Substitutions in a minibinder against a DUF739 family protein

The target was a DUF739 family protein from Macrococcus brunensis.

Target sequence: MVNLFCTENRTERNESMEEVFDYEKLRSRMKECGFSQDNLAKSASIGRTSLSLKLNNKVAFTQTDMRRISKVLFIAAEEIGPYFFTPLVQKTELKGRGG

Starting binder sequence: MKEEAEEAFRRWVAAQYRPYRRRYEESGNAEELRRQVLSDLKWFYRLARESGFEEAAELVLELMRAIERDAEEQ

Predicted starting complex, target first:
């Protein structure tokens, strides 16, 4: 009985450093292109709940998601990094030191 | 900024694709899964190259080569 692939991988991924991303640039692009979350989900063939979870760092975007969203929102390949891979900086660390 | 995004991209790709061997052994269709993973990695390779993420591009190539070596052993 080796069911390690799902349970331990999920726990390991949830505890991985820097797995939380800042999607504000993506949200701004949606607004610029006139897309609600619902309309983007339809156009990119992503479940509506799934897209919400992904934008809130509960589930990771897949390669297929990124490719489809980039096509819908006219995001060039060299721009994909800032949209999907901008690390979210811990706010408490910054506030606790800058004071 | 470029360094932080490149590291995040590299770590994410490694996390998503490193355990592919276990998936293949549990899958009933290892050839199709391998083909899908290689297709994903090719897309990420092009993205890394166009973004100037040289270290990430090297990681993606290493993952692709590892998958191809496993296929030869089968």
């Amino acid at each position: 009985m080796v069911n390690l692939f799902c349970t331990e991988n999920r726990t390991e991924r949830n505890e991985s450093m820097e797995e939380v991303f800042d999607y504000e640039k993506l949200r701004s692009r949606m607004k610029e292109c006139g897309f609600s979350q619902d309309n983007l989900a339809k156009s990119a063939s992503i479940g509506r709940t799934s897209l919400s979870l992904k934008l809130n760092n509960k589930v990771a975007f897949t390669q297929t998601d990124m490719r489809r969203i980039s096509k819908v929102l006219f995001i060039a390949a060299e721009e994909i990094g800032p949209y999907f891979f901008t690390p979210l900086v811990q706010k408490t660390e910054l506030k606790g030191r800058g004071g | 900024m470029k360094e932080e995004a490149e590291e995040a991209f590299r770590r994410w790709v490694a996390a998503q694709y490193r355990p592919y061997r276990r998936r293949y052994e549990e899958s009933g269709n290892a050839e199709e899964l391998r083909r899908q993973v290689l297709s994903d990695l090719k897309w990420f390779y092009r993205l890394a190259r166009e973004s100037g993420f040289e270290e990430a591009a090297e990681l993606v190539l290493e993952l692709m080569r590892a998958i191809e070596r496993d296929a030869e052993e089968q």

All structures and changes in binding described here were predicted, and none was measured.

The first design carried Asp40Ala, in helix 2 of the binder, and computed binding went down sharply. Asp40 had rested against the target's Gln63, whereas the alanine variant could not be placed reliably on the target. The carboxylate may have been a useful polar partner for the glutamine amide. The starting sequence remained the working design.

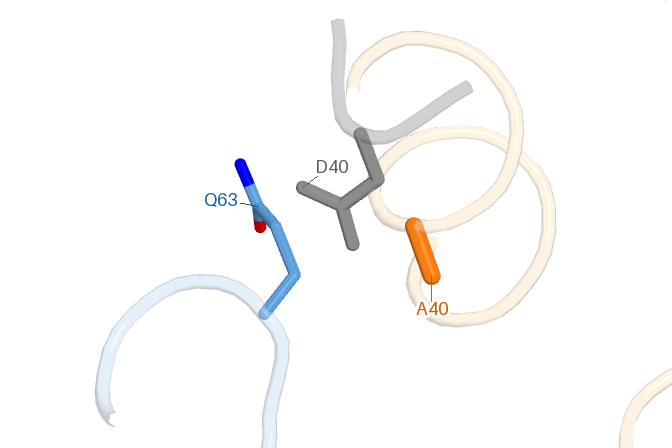
Asp40Ala beside target Gln63, with the old side chain in gray, the new one in orange and the target in blue. These views use one predicted model apiece and draw its polar contacts as dashes; the text follows the consensus of the predictions, so the two can differ.

Arg11Met, in helix 1, made the modelled interaction much weaker. Arg11 had only grazed the target's Glu18, and with methionine the binding mode became uncertain. Losing a positive charge near an acidic stretch of the target could have cost more than that faint contact suggested. Arginine was kept.

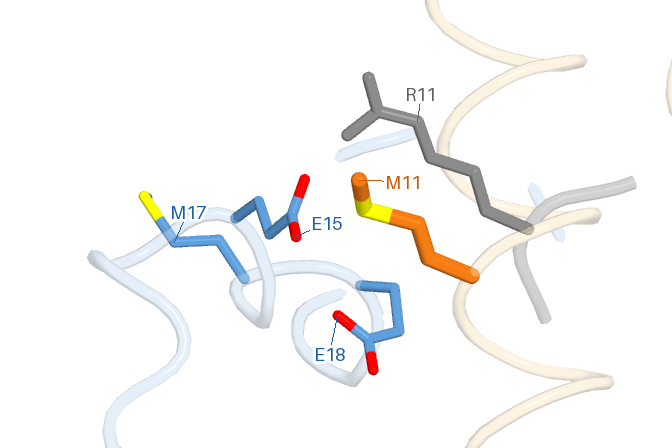
Arg11Met with target residues Glu15, Met17 and Glu18.

With Phe44Leu in helix 2, computed binding went down. The phenylalanine ring had lain against the target's Gln63 and Met66, and no dependable arrangement emerged for the leucine variant. Leucine is also hydrophobic, so the size or flat face of the ring probably mattered. The substitution was dropped.

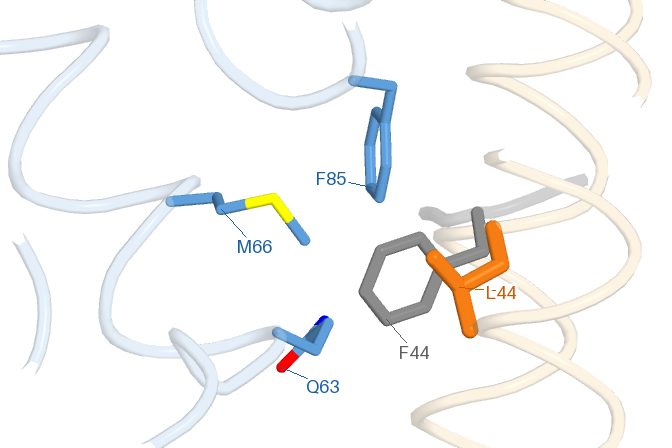
Phe44Leu with target residues Gln63, Met66 and Phe85.

Ala5Gln, early in helix 1, made the modelled interaction much stronger. Alanine had scarcely reached the target's Phe85. Glutamine settled against Gly81, Pro82 and Phe85 of the target and formed a hydrogen bond to its Thr86. The longer side chain appeared to fill unused space while bringing its amide to a polar partner. This became the working design.

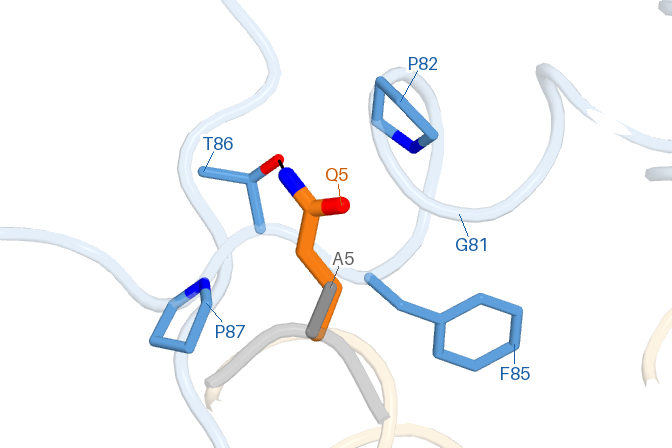
Ala5Gln with target residues Gly81, Pro82, Phe85, Thr86 and Pro87.

On the Gln5 background, Ser51Asn in helix 2 lowered computed binding. Serine had made glancing contact with the target's Ala77 and Glu78. Asparagine hydrogen bonded to the target backbone at Ala77 and Gly81 and leaned on Glu78, but the binder also shifted. Making room for a larger side chain may have cost more than the new bonds returned. Serine stayed.

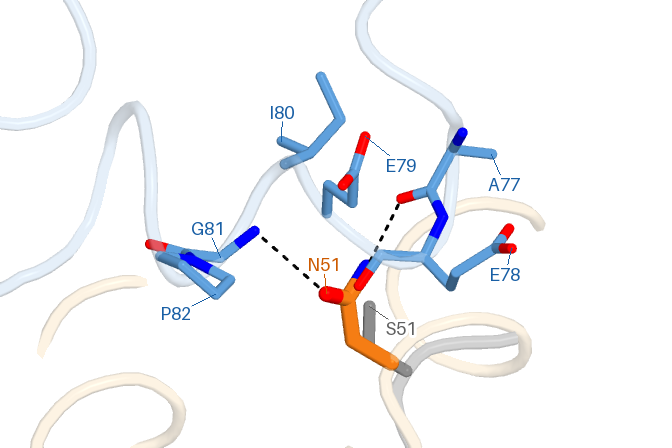
Ser51Asn with target residues Ala77 through Pro82, the old binder laid onto the new pose.

Ser39Asp, also in helix 2, left computed binding about the same. Neither serine nor aspartate kept up contact with the target, which was probably why the added negative charge made little difference. The substitution was not carried forward.

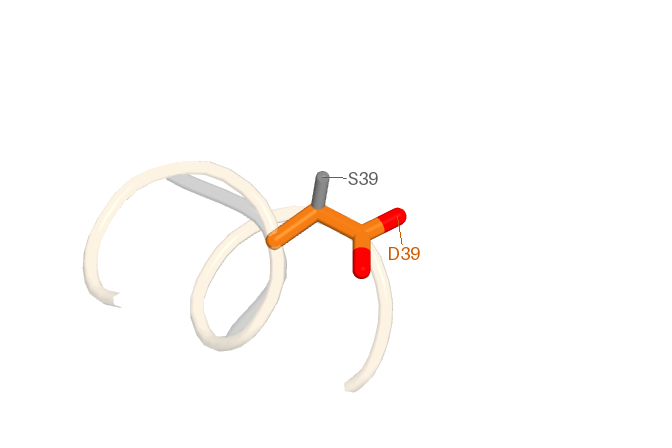
Ser39Asp, with the old binder laid onto the new pose and no target residue near enough to draw.

The next design had Pro19Ser in helix 1, and its modelled interaction was far weaker. Neither residue engaged the target consistently, yet the binder changed position: its Ser51 gained a hydrogen bond to the backbone of target Ala77, and its Trp12 came away from target Phe21. Proline restricts the backbone and can bend a helix, so it may have set the shape that presented Trp12. It was retained.

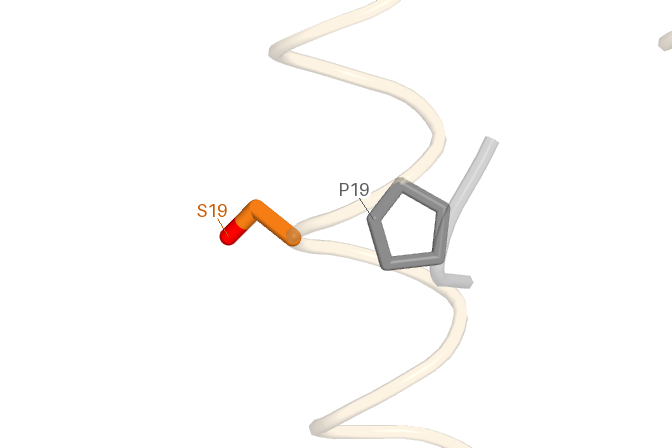
Pro19Ser, with the old binder superposed on the new pose and no target residue within drawing range.

Trp12Phe, in the middle of helix 1, brought computed binding down. Tryptophan had covered the target's Phe21, Met66 and Phe85. Phenylalanine held on to Met66 and Phe85 but lost Phe21, and the binder moved. The smaller ring seemed unable to span this hydrophobic patch as the indole had, and the working design kept tryptophan.

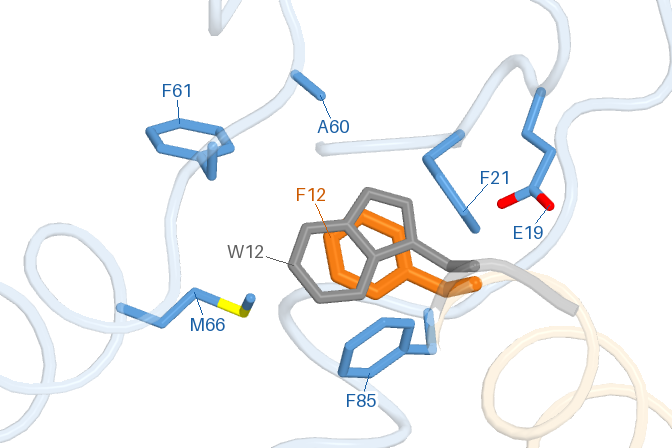
Trp12Phe with target residues Glu19, Phe21, Ala60, Phe61, Met66 and Phe85.

At the binder's N terminus, Met1Gln weakened the modelled interaction greatly. Both side chains merely brushed the target's Thr86. The binder sat differently, however, and its Asp40 lost contact with target Gln63. That loss may have contributed, but the local contacts did not explain so large an effect. Methionine remained.

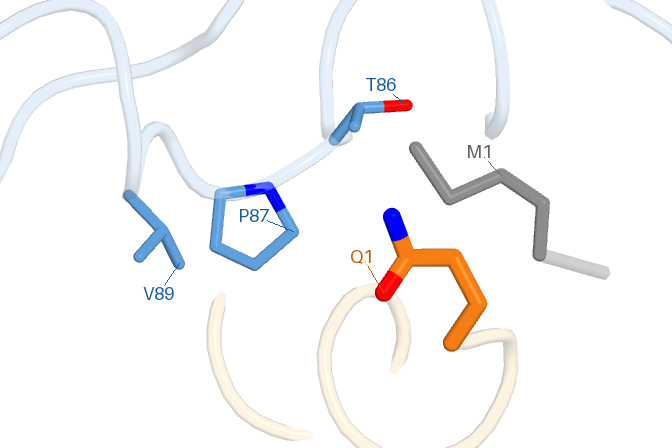
Met1Gln with target residues Thr86, Pro87 and Val89.

With Glu4Trp, near the start of helix 1, the modelled interaction got weaker. Glutamate had rested on the target's Pro87, and tryptophan did the same with the binder displaced. Aromatic rings often stack well on proline, but here the extra bulk found no new partner and may have disturbed the fit. The design was set aside.

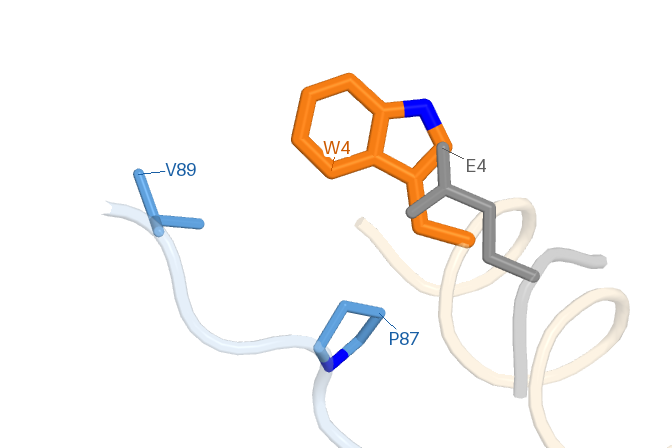
Glu4Trp with target residues Pro87 and Val89.

Ser51Asp, toward the end of helix 2, sent computed binding down. Where serine had lightly touched the target's Ala77 and Glu78, aspartate pressed against Glu78. Repulsion between the carboxylates was plausible, but neutral asparagine had also done worse than serine, so limited room was the likelier common cause. The working design was unchanged.

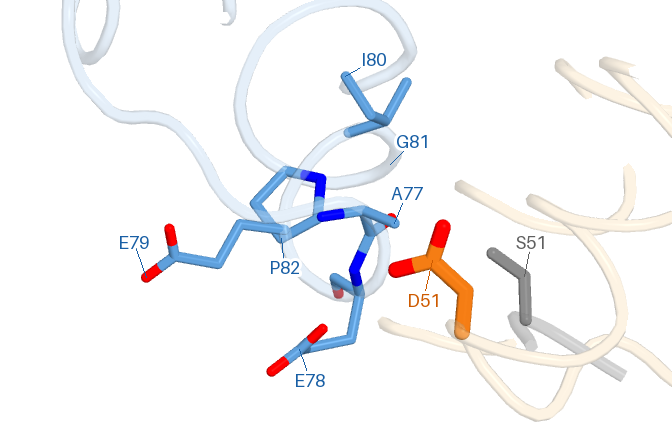
Ser51Asp with target residues Ala77 through Pro82.

After Arg22Ala in helix 1, the modelled interaction was essentially unchanged. Arginine had no lasting contact with the target, and neither did alanine. The long, charged side chain therefore seemed to contribute little to the interface. Its removal offered no clear gain and was not adopted.

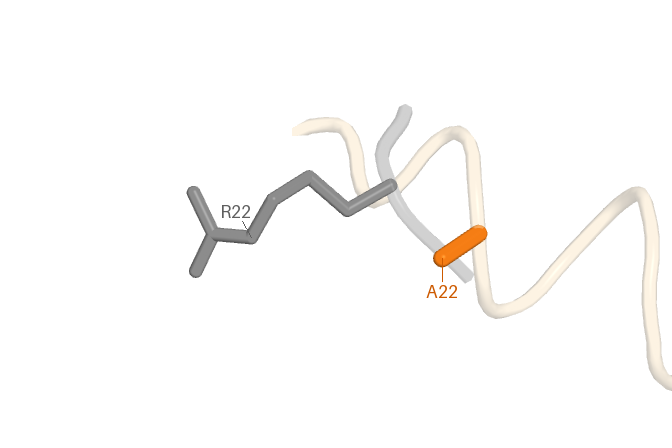
Arg22Ala, with the old binder overlaid on the new pose and no target residue close enough to show.

Ser51Leu in helix 2 produced a large fall in computed binding. Serine had just reached the target's Ala77 and Glu78, while the leucine variant gave no trustworthy complex from which to read contacts. Leucine was the bulkiest replacement here and fared worst, consistent with a tight, partly polar site. Serine was again kept.

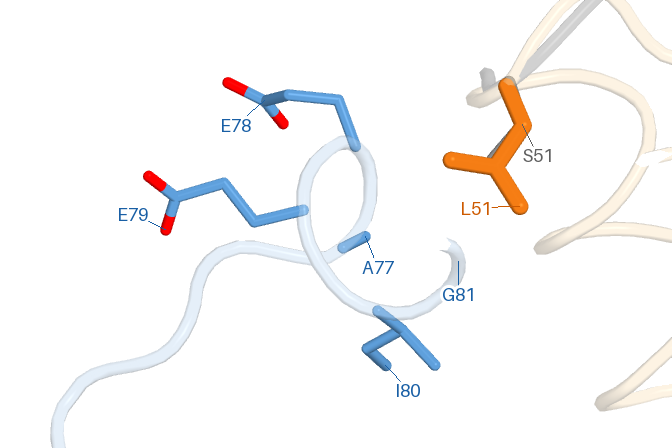
Ser51Leu with target residues Ala77 through Gly81.

Asp40Asn, in the middle of helix 2, left the modelled interaction much weaker. Aspartate had sat against target Gln63, but with asparagine the binder's placement was unresolved. Since asparagine has nearly the same size and shape, the result pointed to the charge or hydrogen bonding pattern of the carboxylate. The substitution was discarded.

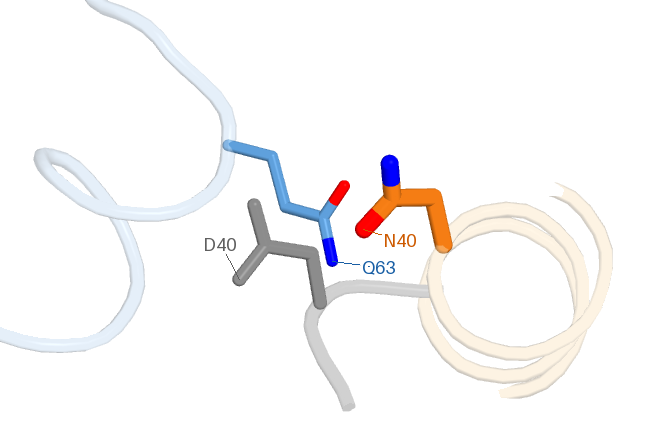
Asp40Asn beside target Gln63.

At the same position, Asp40Gly drove computed binding far down. Glycine removed the side chain that had met target Gln63, and no reliable binding mode was found. Glycine can also loosen a helix, but alanine and asparagine had caused large losses too, so the missing carboxylate was the simplest inference. Aspartate stayed.

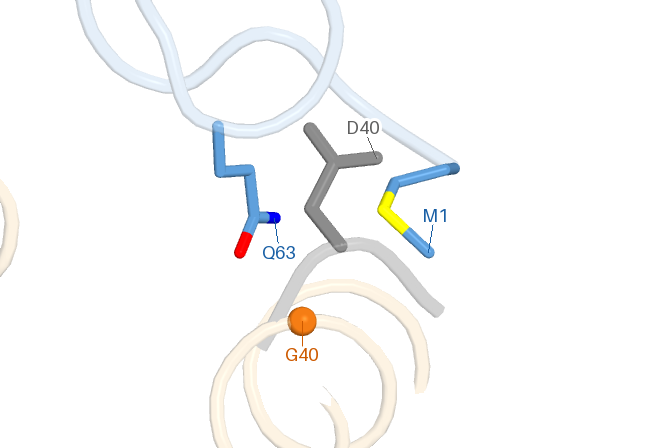
Asp40Gly with target residues Met1 and Gln63.

With Leu47Val in helix 2, computed binding went up. Leucine and valine both nestled against the target's Ile80, so the contacts alone did not account for the gain. Possibly the shorter, branched side chain preserved the hydrophobic contact with less crowding. Val47 joined Gln5 in the working design.

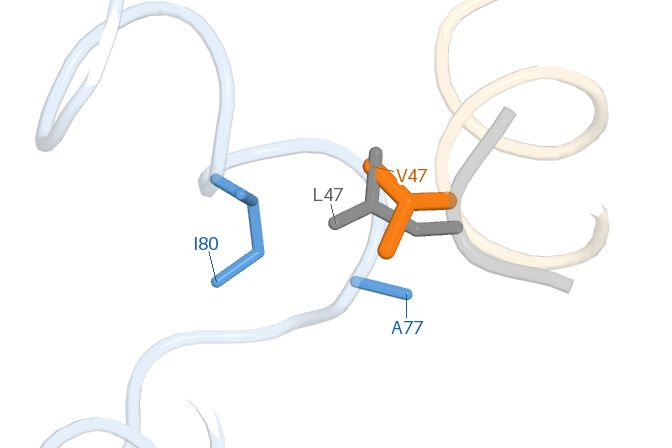
Leu47Val with target residues Ala77 and Ile80.

Phe53Glu, in the loop after helix 2, made the modelled interaction far weaker. Phenylalanine had only skimmed the target's Gly81, and the glutamate variant could not be positioned with any certainty. So slight a contact explained little. The ring may have supported the binder's own fold, or a negative charge may have suited this part of the target poorly. Phenylalanine was retained.

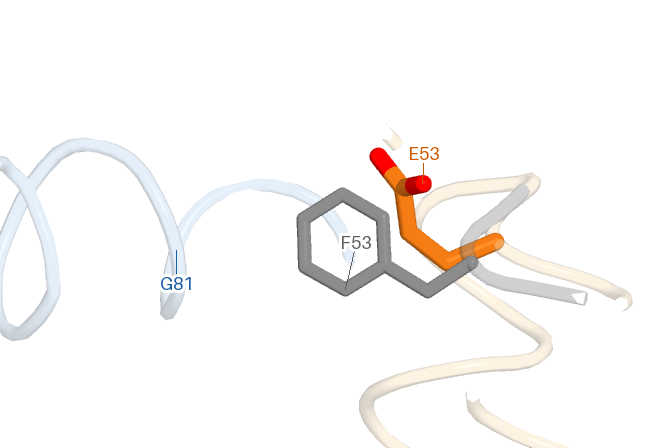
Phe53Glu near target Gly81, with the variant laid onto the earlier design's pose.

With Phe9Ile in helix 1, computed binding stayed about level. Isoleucine met the target's Phe85 as phenylalanine had, while the binder shifted and its Ala8 came against target Phe21 and Phe85. Those added contacts may have offset the loss of the ring. The substitution was not taken up.

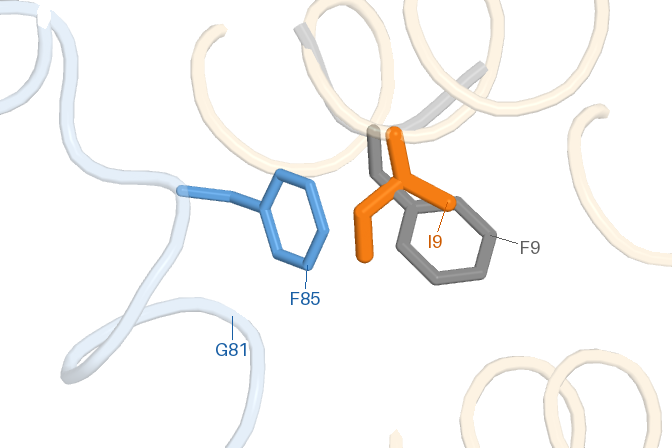
Phe9Ile with target residues Gly81 and Phe85.

The best design overall was Ala5Gln/Leu47Val. Its modelled interaction was much stronger than that of the starting binder, and its interface was predicted with confidence.

Final binder sequence: MKEEQEEAFRRWVAAQYRPYRRRYEESGNAEELRRQVLSDLKWFYRVARESGFEEAAELVLELMRAIERDAEEQ

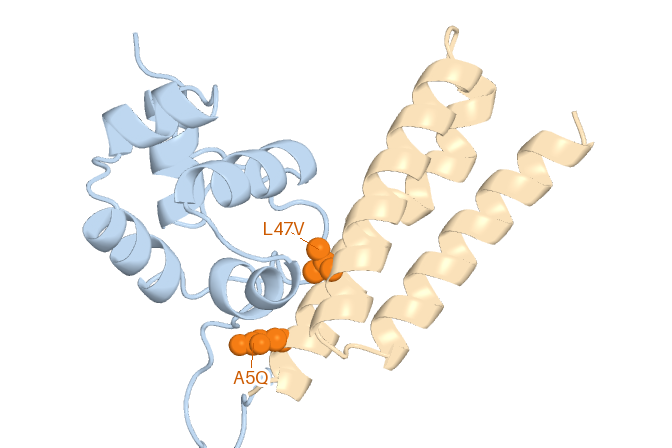
The whole final complex, with the target in pale blue, the binder in pale orange and the side chains introduced by Ala5Gln/Leu47Val as orange spheres.

Against this target, the predictions favored large aromatic side chains over the surface formed by its Phe21, Met66, Ile80 and Phe85. The binder's Trp12 spanned target Phe21, Met66 and Phe85, and its Phe44 lay against target Gln63 and Met66; a smaller replacement at either position lowered computed binding. Binder Trp43 contacted target Gln63, Met66, Arg67 and Ile80, although its contribution was never tested. At binder position 47, facing target Ile80, valine was preferred to leucine, while position 9 accepted either phenylalanine or isoleucine against target Phe85.

Around that core, the predictions favored particular polar residues on the binder. These were glutamine at position 5, which in the final complex lay against target Gly81 and Pro82 and hydrogen bonded to Thr86; aspartate at 40, beside target Gln63; arginine at 11, which in that complex formed a salt bridge with target Glu19; and a small serine at 51, near target Ala77 and Glu78.

The changes to avoid, by these predictions, were removing the binder's carboxylate at 40, enlarging residue 51 even for extra hydrogen bonds, and placing tryptophan at 4. The binder's Met1, Pro19 and Phe53 were also best left alone, since the replacement tried at each sharply reduced computed binding despite little or no direct contact with the target.